The target is the polar-differentiation response regulator DivK from Herbaspirillum.

Target sequence: MDSLPARSGGAGKEDENVASKGKDKTVLVVEDHEDSRELLCEILEHSGLSVIAAANGIEAIERMQSQVPSVVLTDMSMPRMDGIELARYIKSHDRYGHIPVALISANLPAASAHFPEISAFLLKPCSVDHLLSTVAQLLR

Starting minibinder: PGPLVREVQGLLYFRVEIGADDADRALLRLFIRAFRALRELSALDRAGADPARQEELYQEIARLIAEIRRRMQ

Here is the predicted structure of the unmutated complex.
């Protein structure tokens, strides 16, 4: 019989969860490459965040209708609706306009300073620490 | 966080962008397996539970780290 819940820090201390900051916060990961998407989800979940995922901008919008995220982390280059187009949709929407959007890309857009819809830019390859600190900053 | 967490994260940080071809996909899957195993190990360690499973996870993570290093050589 298991005597301690898996989420308790230290033996018998059930209140060590960082419940009020990261536990109730959901990150939407939008990435068209399946293995990259799964890796991002694992990194974020290992840090204690809740994660929902989408393979493209259209699927991301569908996910948001079911569960409104606190942050969107999207790849730049995606078919049909790229990350900048997704950010513009989110920013212009009455329900979602407050949600910060982080853009992940192998290359910064030449006009990155002209995208007020983007709250943060992350260049790949990106350290795990840099990724997590950026998400944490946006969740404040 | 144990030394295993730092080792896995450090390997990912210092390597090239992953996901461009089949070799990169195999490497990404090794990292995914490593993070999943680390998450289960951390949960068991916090609970003080199941030392046999903890030993299995340590061994699995060690094998994954070795394979990741081999592929990155």
């Amino acid at each position: 019989m298991d005597s301690l819940p898996a989420r308790s820090g230290g033996a018998g201390k059930e209140d060590e969860n960082v419940a009020s900051k990261g536990k109730d916060k959901t990150v939407l990961v939008v990435e068209d490459h399946e293995d990259s998407r799964e890796l991002l989800c694992e990194i974020l979940e290992h840090s204690g965040l809740s994660v929902i995922a989408a393979a493209n901008g259209i699927e991301a919008i569908e996910r948001m209708q079911s569960q409104v995220p606190s942050v969107v982390l999207t790849d730049m280059s995606m078919p049909r609706m790229d990350g900048i187009e997704l950010a513009r949709y989110i920013k212009s929407h009455d329900r979602y306009g407050h949600i910060p959007v982080a853009l992940i890309s192998a290359n910064l857009p030449a006009a990155s300073a002209h995208f007020p819809e983007i709250s943060a830019f992350l260049l790949k390859p990106c350290s795990v620490d840099h990724l997590l600190s950026t998400v944490a900053q946006l969740l404040r | 966080p144990g030394p295993l967490v730092r080792e896995v994260q450090g390997l990912l940080y210092f390597r090239v962008e992953i996901g461009a071809d089949d070799a990169d996909r195999a490497l990404l899957r090794l990292f995914i397996r490593a993070f999943r195993a680390l998450r289960e190990l951390s949960a068991l360690d916090r609970a003080g539970a199941d030392p046999a499973r903890q030993e299995e996870l340590y061994q699995e993570i060690a094998r994954l780290i070795a394979e990741i290093r081999r592929r990155m050589q």

Every structure and binding outcome here comes from computation, not from experimental measurement.

## Mutant 1

Binder Tyr13, in helix 1, rests on target Ser127, while loop residue Asp21 makes no lasting contact. With Y13M and D21P, is binding tighter, looser or the same?

Prediction: Tighter, and this becomes the baseline. Neither new residue touches the target steadily, so the contacts leave the gain unexplained.

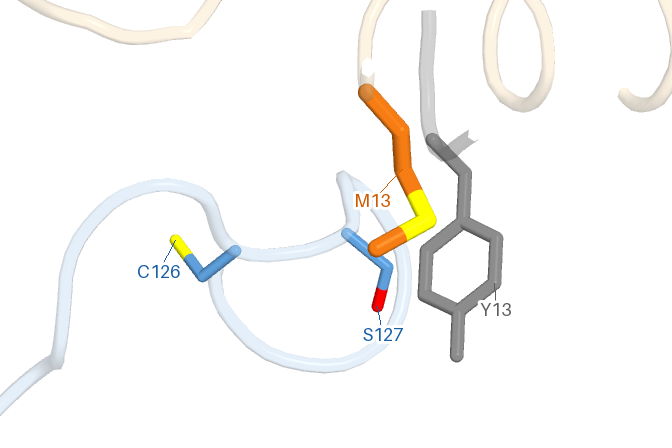
Y13M near target Cys126 and Ser127, with the old side chain gray, the new one orange and target residues blue. The close-ups each come from a single predicted structure, whose polar contacts are dashed; the discussion ignores those that don't recur across predictions.

## Mutant 2

Binder Leu12 touches target Ile43 and Val128, and Phe35, in helix 2, meets target Leu39, Glu42, Ile43 and His46. What do L12F and F35E do to affinity?

Prediction: They reduce it sharply, and the baseline stays. No reliable bound arrangement emerges. Placing a charge against nonpolar residues and Glu42 is probably costly, though the bulkier Phe12 may contribute.

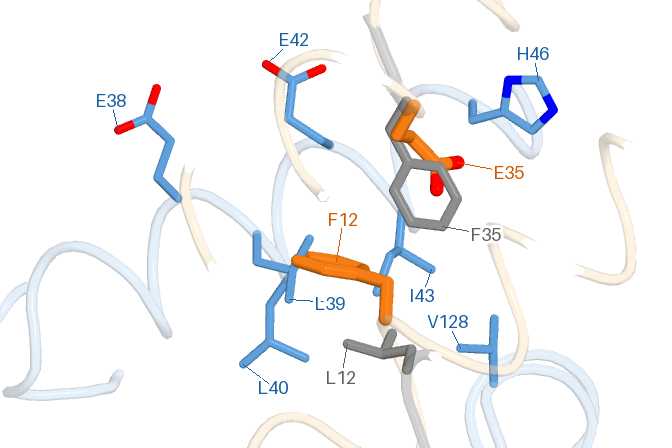
L12F and F35E laid onto the earlier pose, near target Leu39, Glu42, Ile43, His46 and Val128.

## Mutant 3

Binder loop residue Val16 has no regular target partner. What happens to affinity when V16Y is introduced?

Prediction: Affinity falls, so valine stays. Tyr16 reaches target Leu39, but accommodating its ring may disturb the surrounding fit.

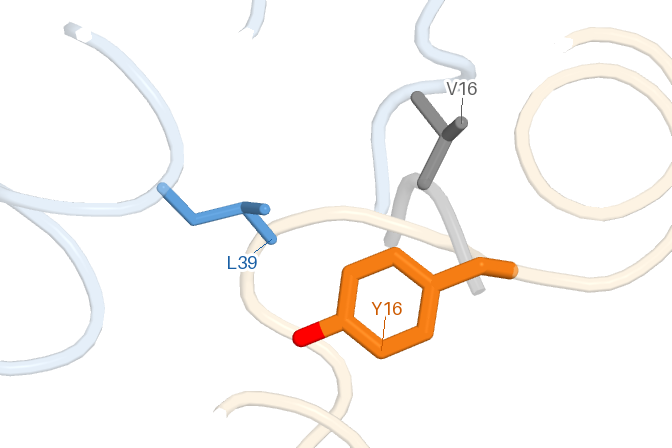
V16Y beside target Leu39, with the old binder laid onto the new pose.

## Mutant 4

In binder helix 2, Arg29 forms a salt bridge with target Asp35, and Arg36 with target Glu38 and Glu42. Do R29E and R36I favour binding or disfavour it?

Prediction: They strongly disfavour it and are dropped. The binder's placement becomes uncertain, probably because an acidic surface loses both positive partners and faces a new negative charge.

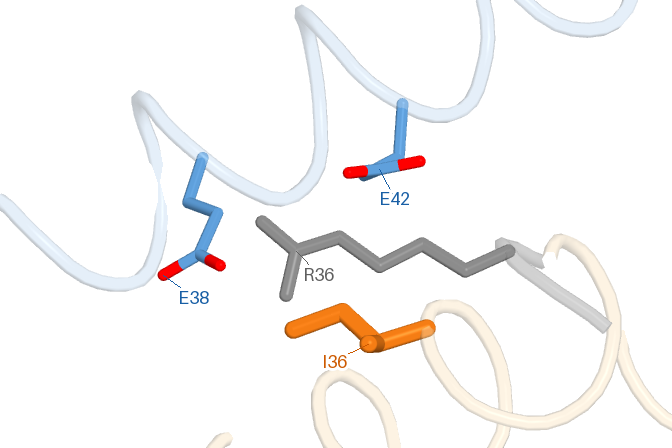
R36I beside target Glu38 and Glu42.

## Mutant 5

Binder Phe35 lies against target Leu39, Glu42, Ile43 and His46, while binder Leu38 only grazes that histidine. Do F35Y and L38K make binding tighter, looser or the same?

Prediction: Looser, so neither is kept. Lys38 hydrogen-bonds to target His46, but Tyr35 lacks the contact with target Leu39. Lost nonpolar packing may outweigh the new bond.

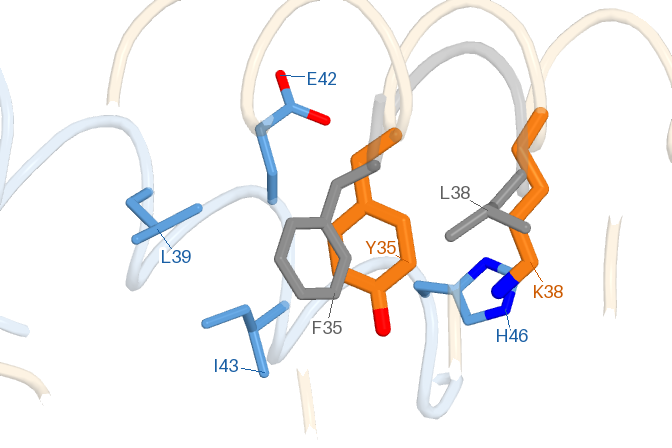
F35Y and L38K with target Leu39, Glu42, Ile43 and His46.

## Mutant 6

Ile32, in binder helix 2, sits against target Glu38 and Leu39. What does I32R do to affinity?

Prediction: It reduces it, and isoleucine stays. The model finds no dependable docking. Despite the nearby acids, a long charged side chain seems poorly suited to covering target Leu39.

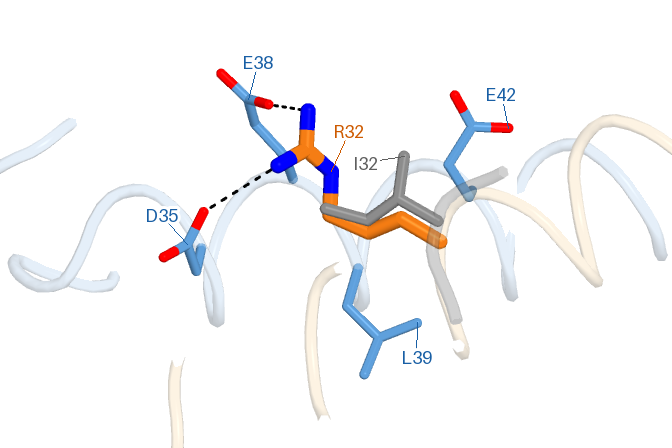
I32R among target Asp35, Glu38, Leu39 and Glu42.

## Mutant 7

Binder Ile32 contacts target Glu38 and Leu39, and Ser42, farther along helix 2, brushes target His46. What happens to affinity with I32T and S42F?

Prediction: Affinity holds about steady, and the baseline is unchanged. Thr32 lightly touches target Glu38, Leu39 and Glu42, while Phe42 finds no stable partner. A smaller, uncharged residue appears tolerable at position 32.

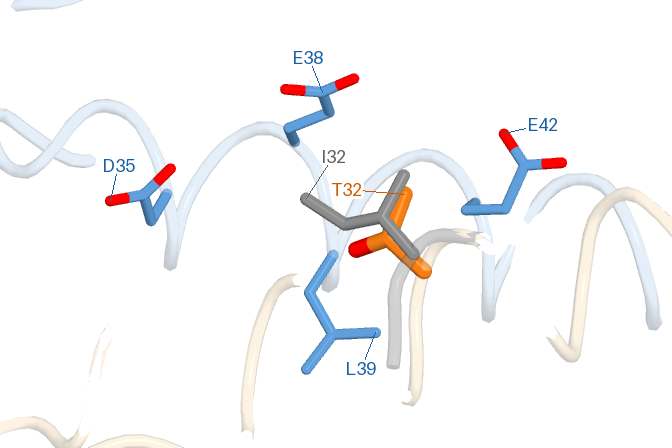
I32T among target Asp35, Glu38, Leu39 and Glu42.

## Mutant 8

Arg25, early in binder helix 2, only skims target Asp35. Does R25S favour binding or disfavour it?

Prediction: It strongly favours it and enters the baseline. Ser25 hydrogen-bonds to target Asp35. Binder Met13 now meets target His46 and binder Val16 meets target Val128, while binder Leu12 leaves target Ile43 and Val128. This wider resettling may matter more than the hydrogen bond itself.

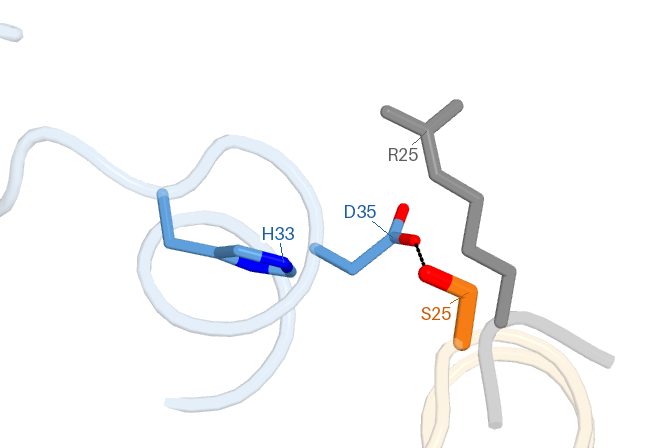
R25S near target His33 and Asp35.

## Mutant 9

Gln9, in binder helix 1, touches and hydrogen-bonds to target His46, whereas Ala62, in helix 3, has no lasting contact. Is binding tighter, looser or the same with Q9E and A62K?

Prediction: Tighter, and both carry forward. Glu9 keeps the same contacts and Lys62 adds none. Glutamate may be a better acceptor for the histidine, but the two changes cannot be separated.

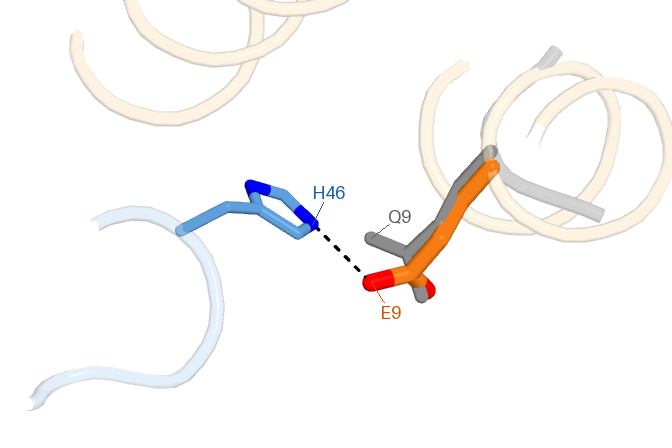
Q9E beside target His46.

## Mutant 10

Binder loop residue Ile18 nestles against target Leu40, Cys126 and Leu131, with a backbone hydrogen bond to Cys126. Its neighbour Gly19 grazes target Lys124 and Pro125. What do I18G and G19M do to affinity?

Prediction: They reduce it greatly and are discarded. Neither new residue holds the target, the binder shifts, and its Glu9 leaves target His46 for the like-charged Asp129. Removing isoleucine probably pulls out a hydrophobic anchor, though Met19 may share the blame.

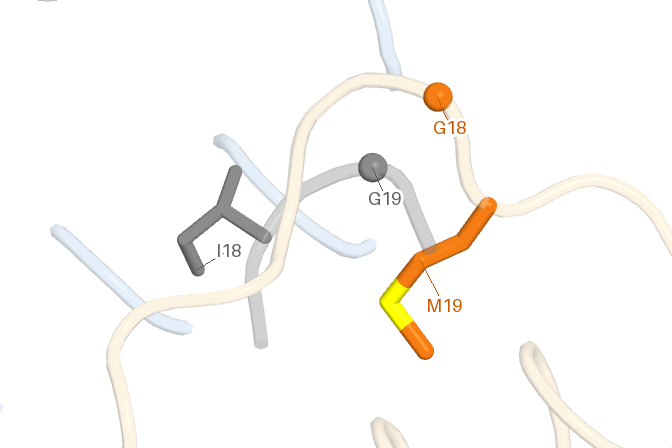
I18G and G19M, with the old binder laid onto the new pose and no target residue near enough to draw.

## Mutant 11

In the binder loop, Gly19 brushes target Lys124 and Pro125, and Ala20 just reaches that proline. What happens to affinity when G19Y and A20L are introduced?

Prediction: Affinity falls steeply, so the baseline stands. Leu20 meets target Ser36 and Lys124, while Tyr19 scarcely contacts that lysine. The loop may need small residues or glycine's backbone freedom.

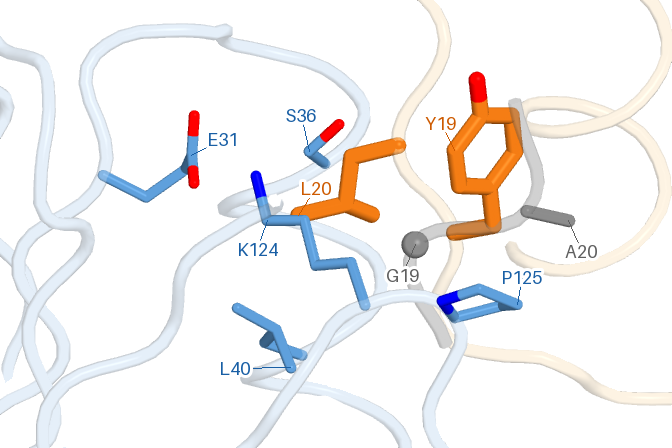
G19Y and A20L near target Ser36, Lys124 and Pro125, with the old binder laid onto the new pose.

## Mutant 12

Binder Arg29 pairs with target Asp35, and binder Ile32 covers target Asp35, Glu38 and Leu39. Do R29W and I32R favour binding or disfavour it?

Prediction: They disfavour it, and neither is kept. Trp29 makes no steady contact. Arg32 forms salt bridges with target Asp35 and Glu38, but binder Arg36 loses its bridge to Glu38, so the new pairs seem merely to replace old ones.

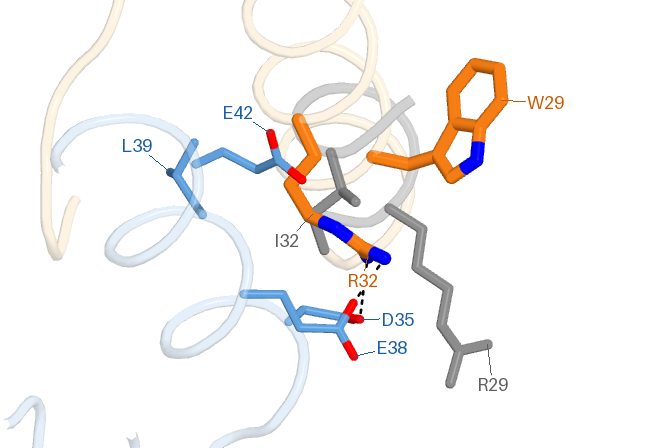
R29W and I32R with target Asp35, Glu38, Leu39 and Glu42.

## Mutant 13

Binder Met13 rests on target His46 and Val128, while loop residue Ala23 has no regular partner. With M13Y and A23M, is binding tighter, looser or the same?

Prediction: Tighter, giving a new baseline. Tyr13 keeps both contacts and adds target Leu132, while Met23 makes none. Binder Glu9 and Glu17 lose packing against target His46 and Pro125, respectively. The restored ring plausibly suits surroundings that differ from those at the start, although Met23 could also contribute.

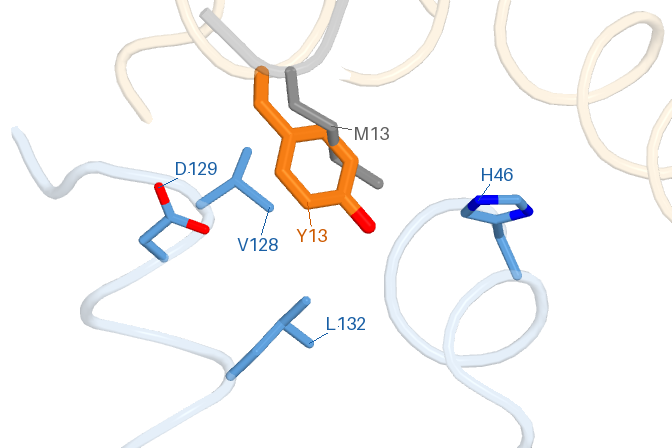
M13Y among target His46, Val128, Asp129 and Leu132.

## Mutant 14

Binder Ala20 skims target Pro125, and Arg39, in helix 2, forms salt bridges with target Glu42 and Glu45. What do A20V and R39M do to affinity?

Prediction: They reduce it and are dropped. Val20 settles on target Pro125 and Met39 on target His46, which probably fails to repay the lost salt bridges.

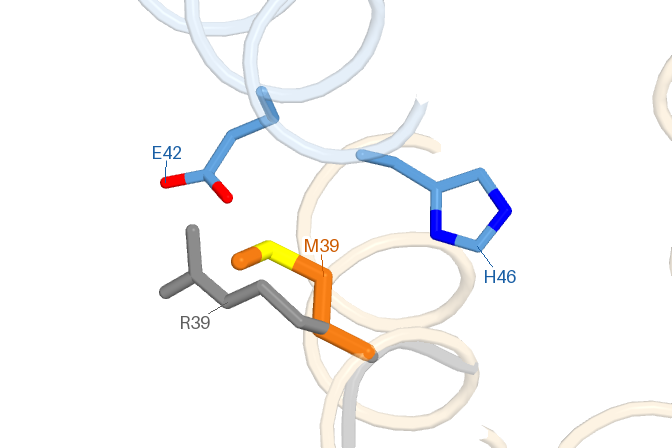
R39M near target Glu42 and His46, with the old binder laid onto the new pose.

## Mutant 15

Binder Glu9 hydrogen-bonds to target His46, and binder Ser25 to target Asp35. What happens to affinity with E9Q and S25R?

Prediction: Affinity stays about level, and the baseline is retained. Gln9 keeps the hydrogen bond, and Arg25 now forms a salt bridge with Asp35. Binder Tyr13 gains a hydrogen bond to target His46, and binder Arg29 a bridge to target Glu38. These additions may explain why undoing earlier changes has no clear cost.

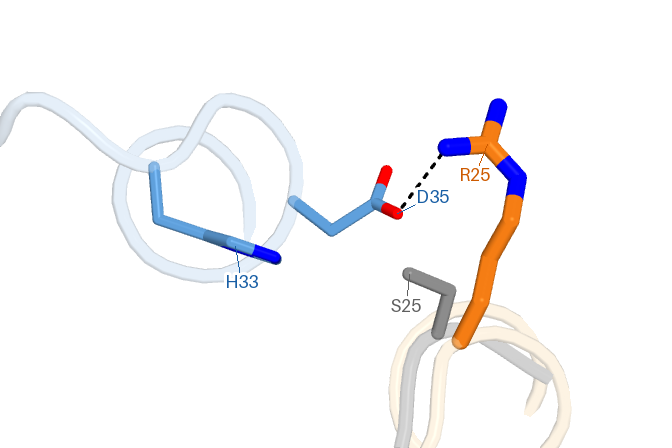
S25R near target His33 and Asp35.

## Mutant 16

Binder loop residue Glu17 lightly touches target Pro125 and Cys126, and binder Leu38 leans on target His46. Do E17I and L38F favour binding or disfavour it?

Prediction: They disfavour it, so neither stays. Ile17 gains a backbone hydrogen bond to target Cys126 and contact with target Val128. Phe38 remains on His46, but binder Glu9 loses its hydrogen bond there, perhaps crowded out by the ring.

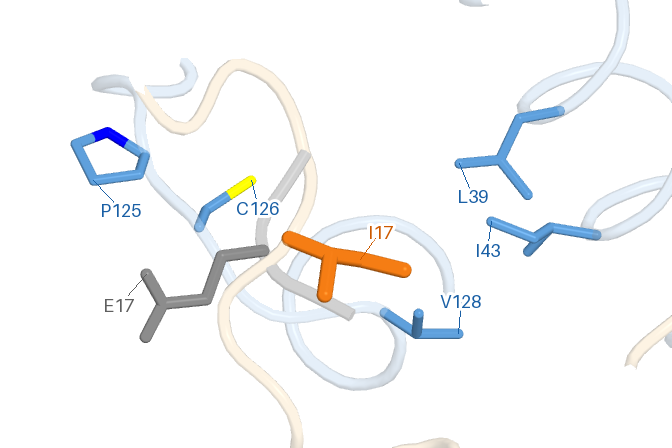
E17I near target Pro125, Cys126 and Val128.

## Mutant 17

In binder helix 2, Leu28 touches target Asp35, and Ile32 touches target Asp35, Glu38 and Leu39. Do L28I and I32K leave binding tighter, looser or the same?

Prediction: Much looser, and both are discarded. Ile28 adds contact with target Leu39, and Lys32 bridges to target Asp35 and Glu38. These contacts do not explain the loss, though stripping water from a charge at position 32 may be costly, as the arginine mutants also suggest.

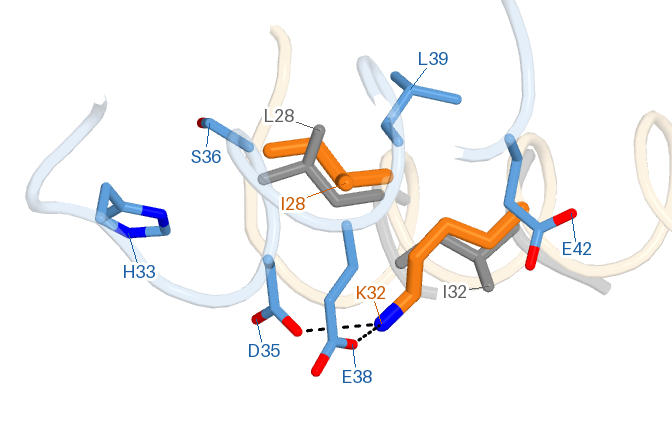
L28I and I32K near target Asp35, Glu38 and Leu39.

## What the target wants

The best design is mutant 13, predicted to bind far better than the start through a confidently modelled interface. It carries Q9E, D21P, A23M, R25S and A62K, with position 13 back to tyrosine.

Final sequence: PGPLVREVEGLLYFRVEIGAPDMDSALLRLFIRAFRALRELSALDRAGADPARQEELYQEIKRLIAEIRRRMQ

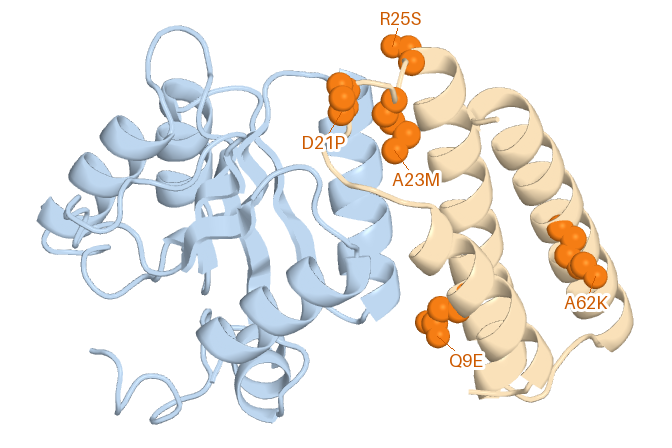
The final complex, with the target pale blue, the binder pale orange and side chains that differ from the start as orange spheres.

The predictions favour a binder helix whose Arg29, Arg36 and Arg39 pair with the target's acidic Asp35, Glu38, Glu42 and Glu45. Beside them, nonpolar binder residues Phe31, Ile32 and Phe35 cover target Leu39, with Phe35 also reaching Ile43. Binder position 25 suits a polar partner for target Asp35, either serine or, in some settings, arginine.

Around target His46, the favoured binder offers a hydrogen-bonding side chain at position 9, leucine at 38 and tyrosine at 13, which also spans target Val128 and Leu132. Its loop keeps a compact Val16 and a hydrophobic Ile18, the latter lying against target Leu40 and Leu131 and pairing its backbone with target Cys126.

The predictions argue against charges at binder positions 32 and 35, removing the bridging arginines or Ile18, and bulky residues at 16, 19 and 20, though most of this evidence comes from paired changes. An added contact or salt bridge does not by itself promise better predicted binding.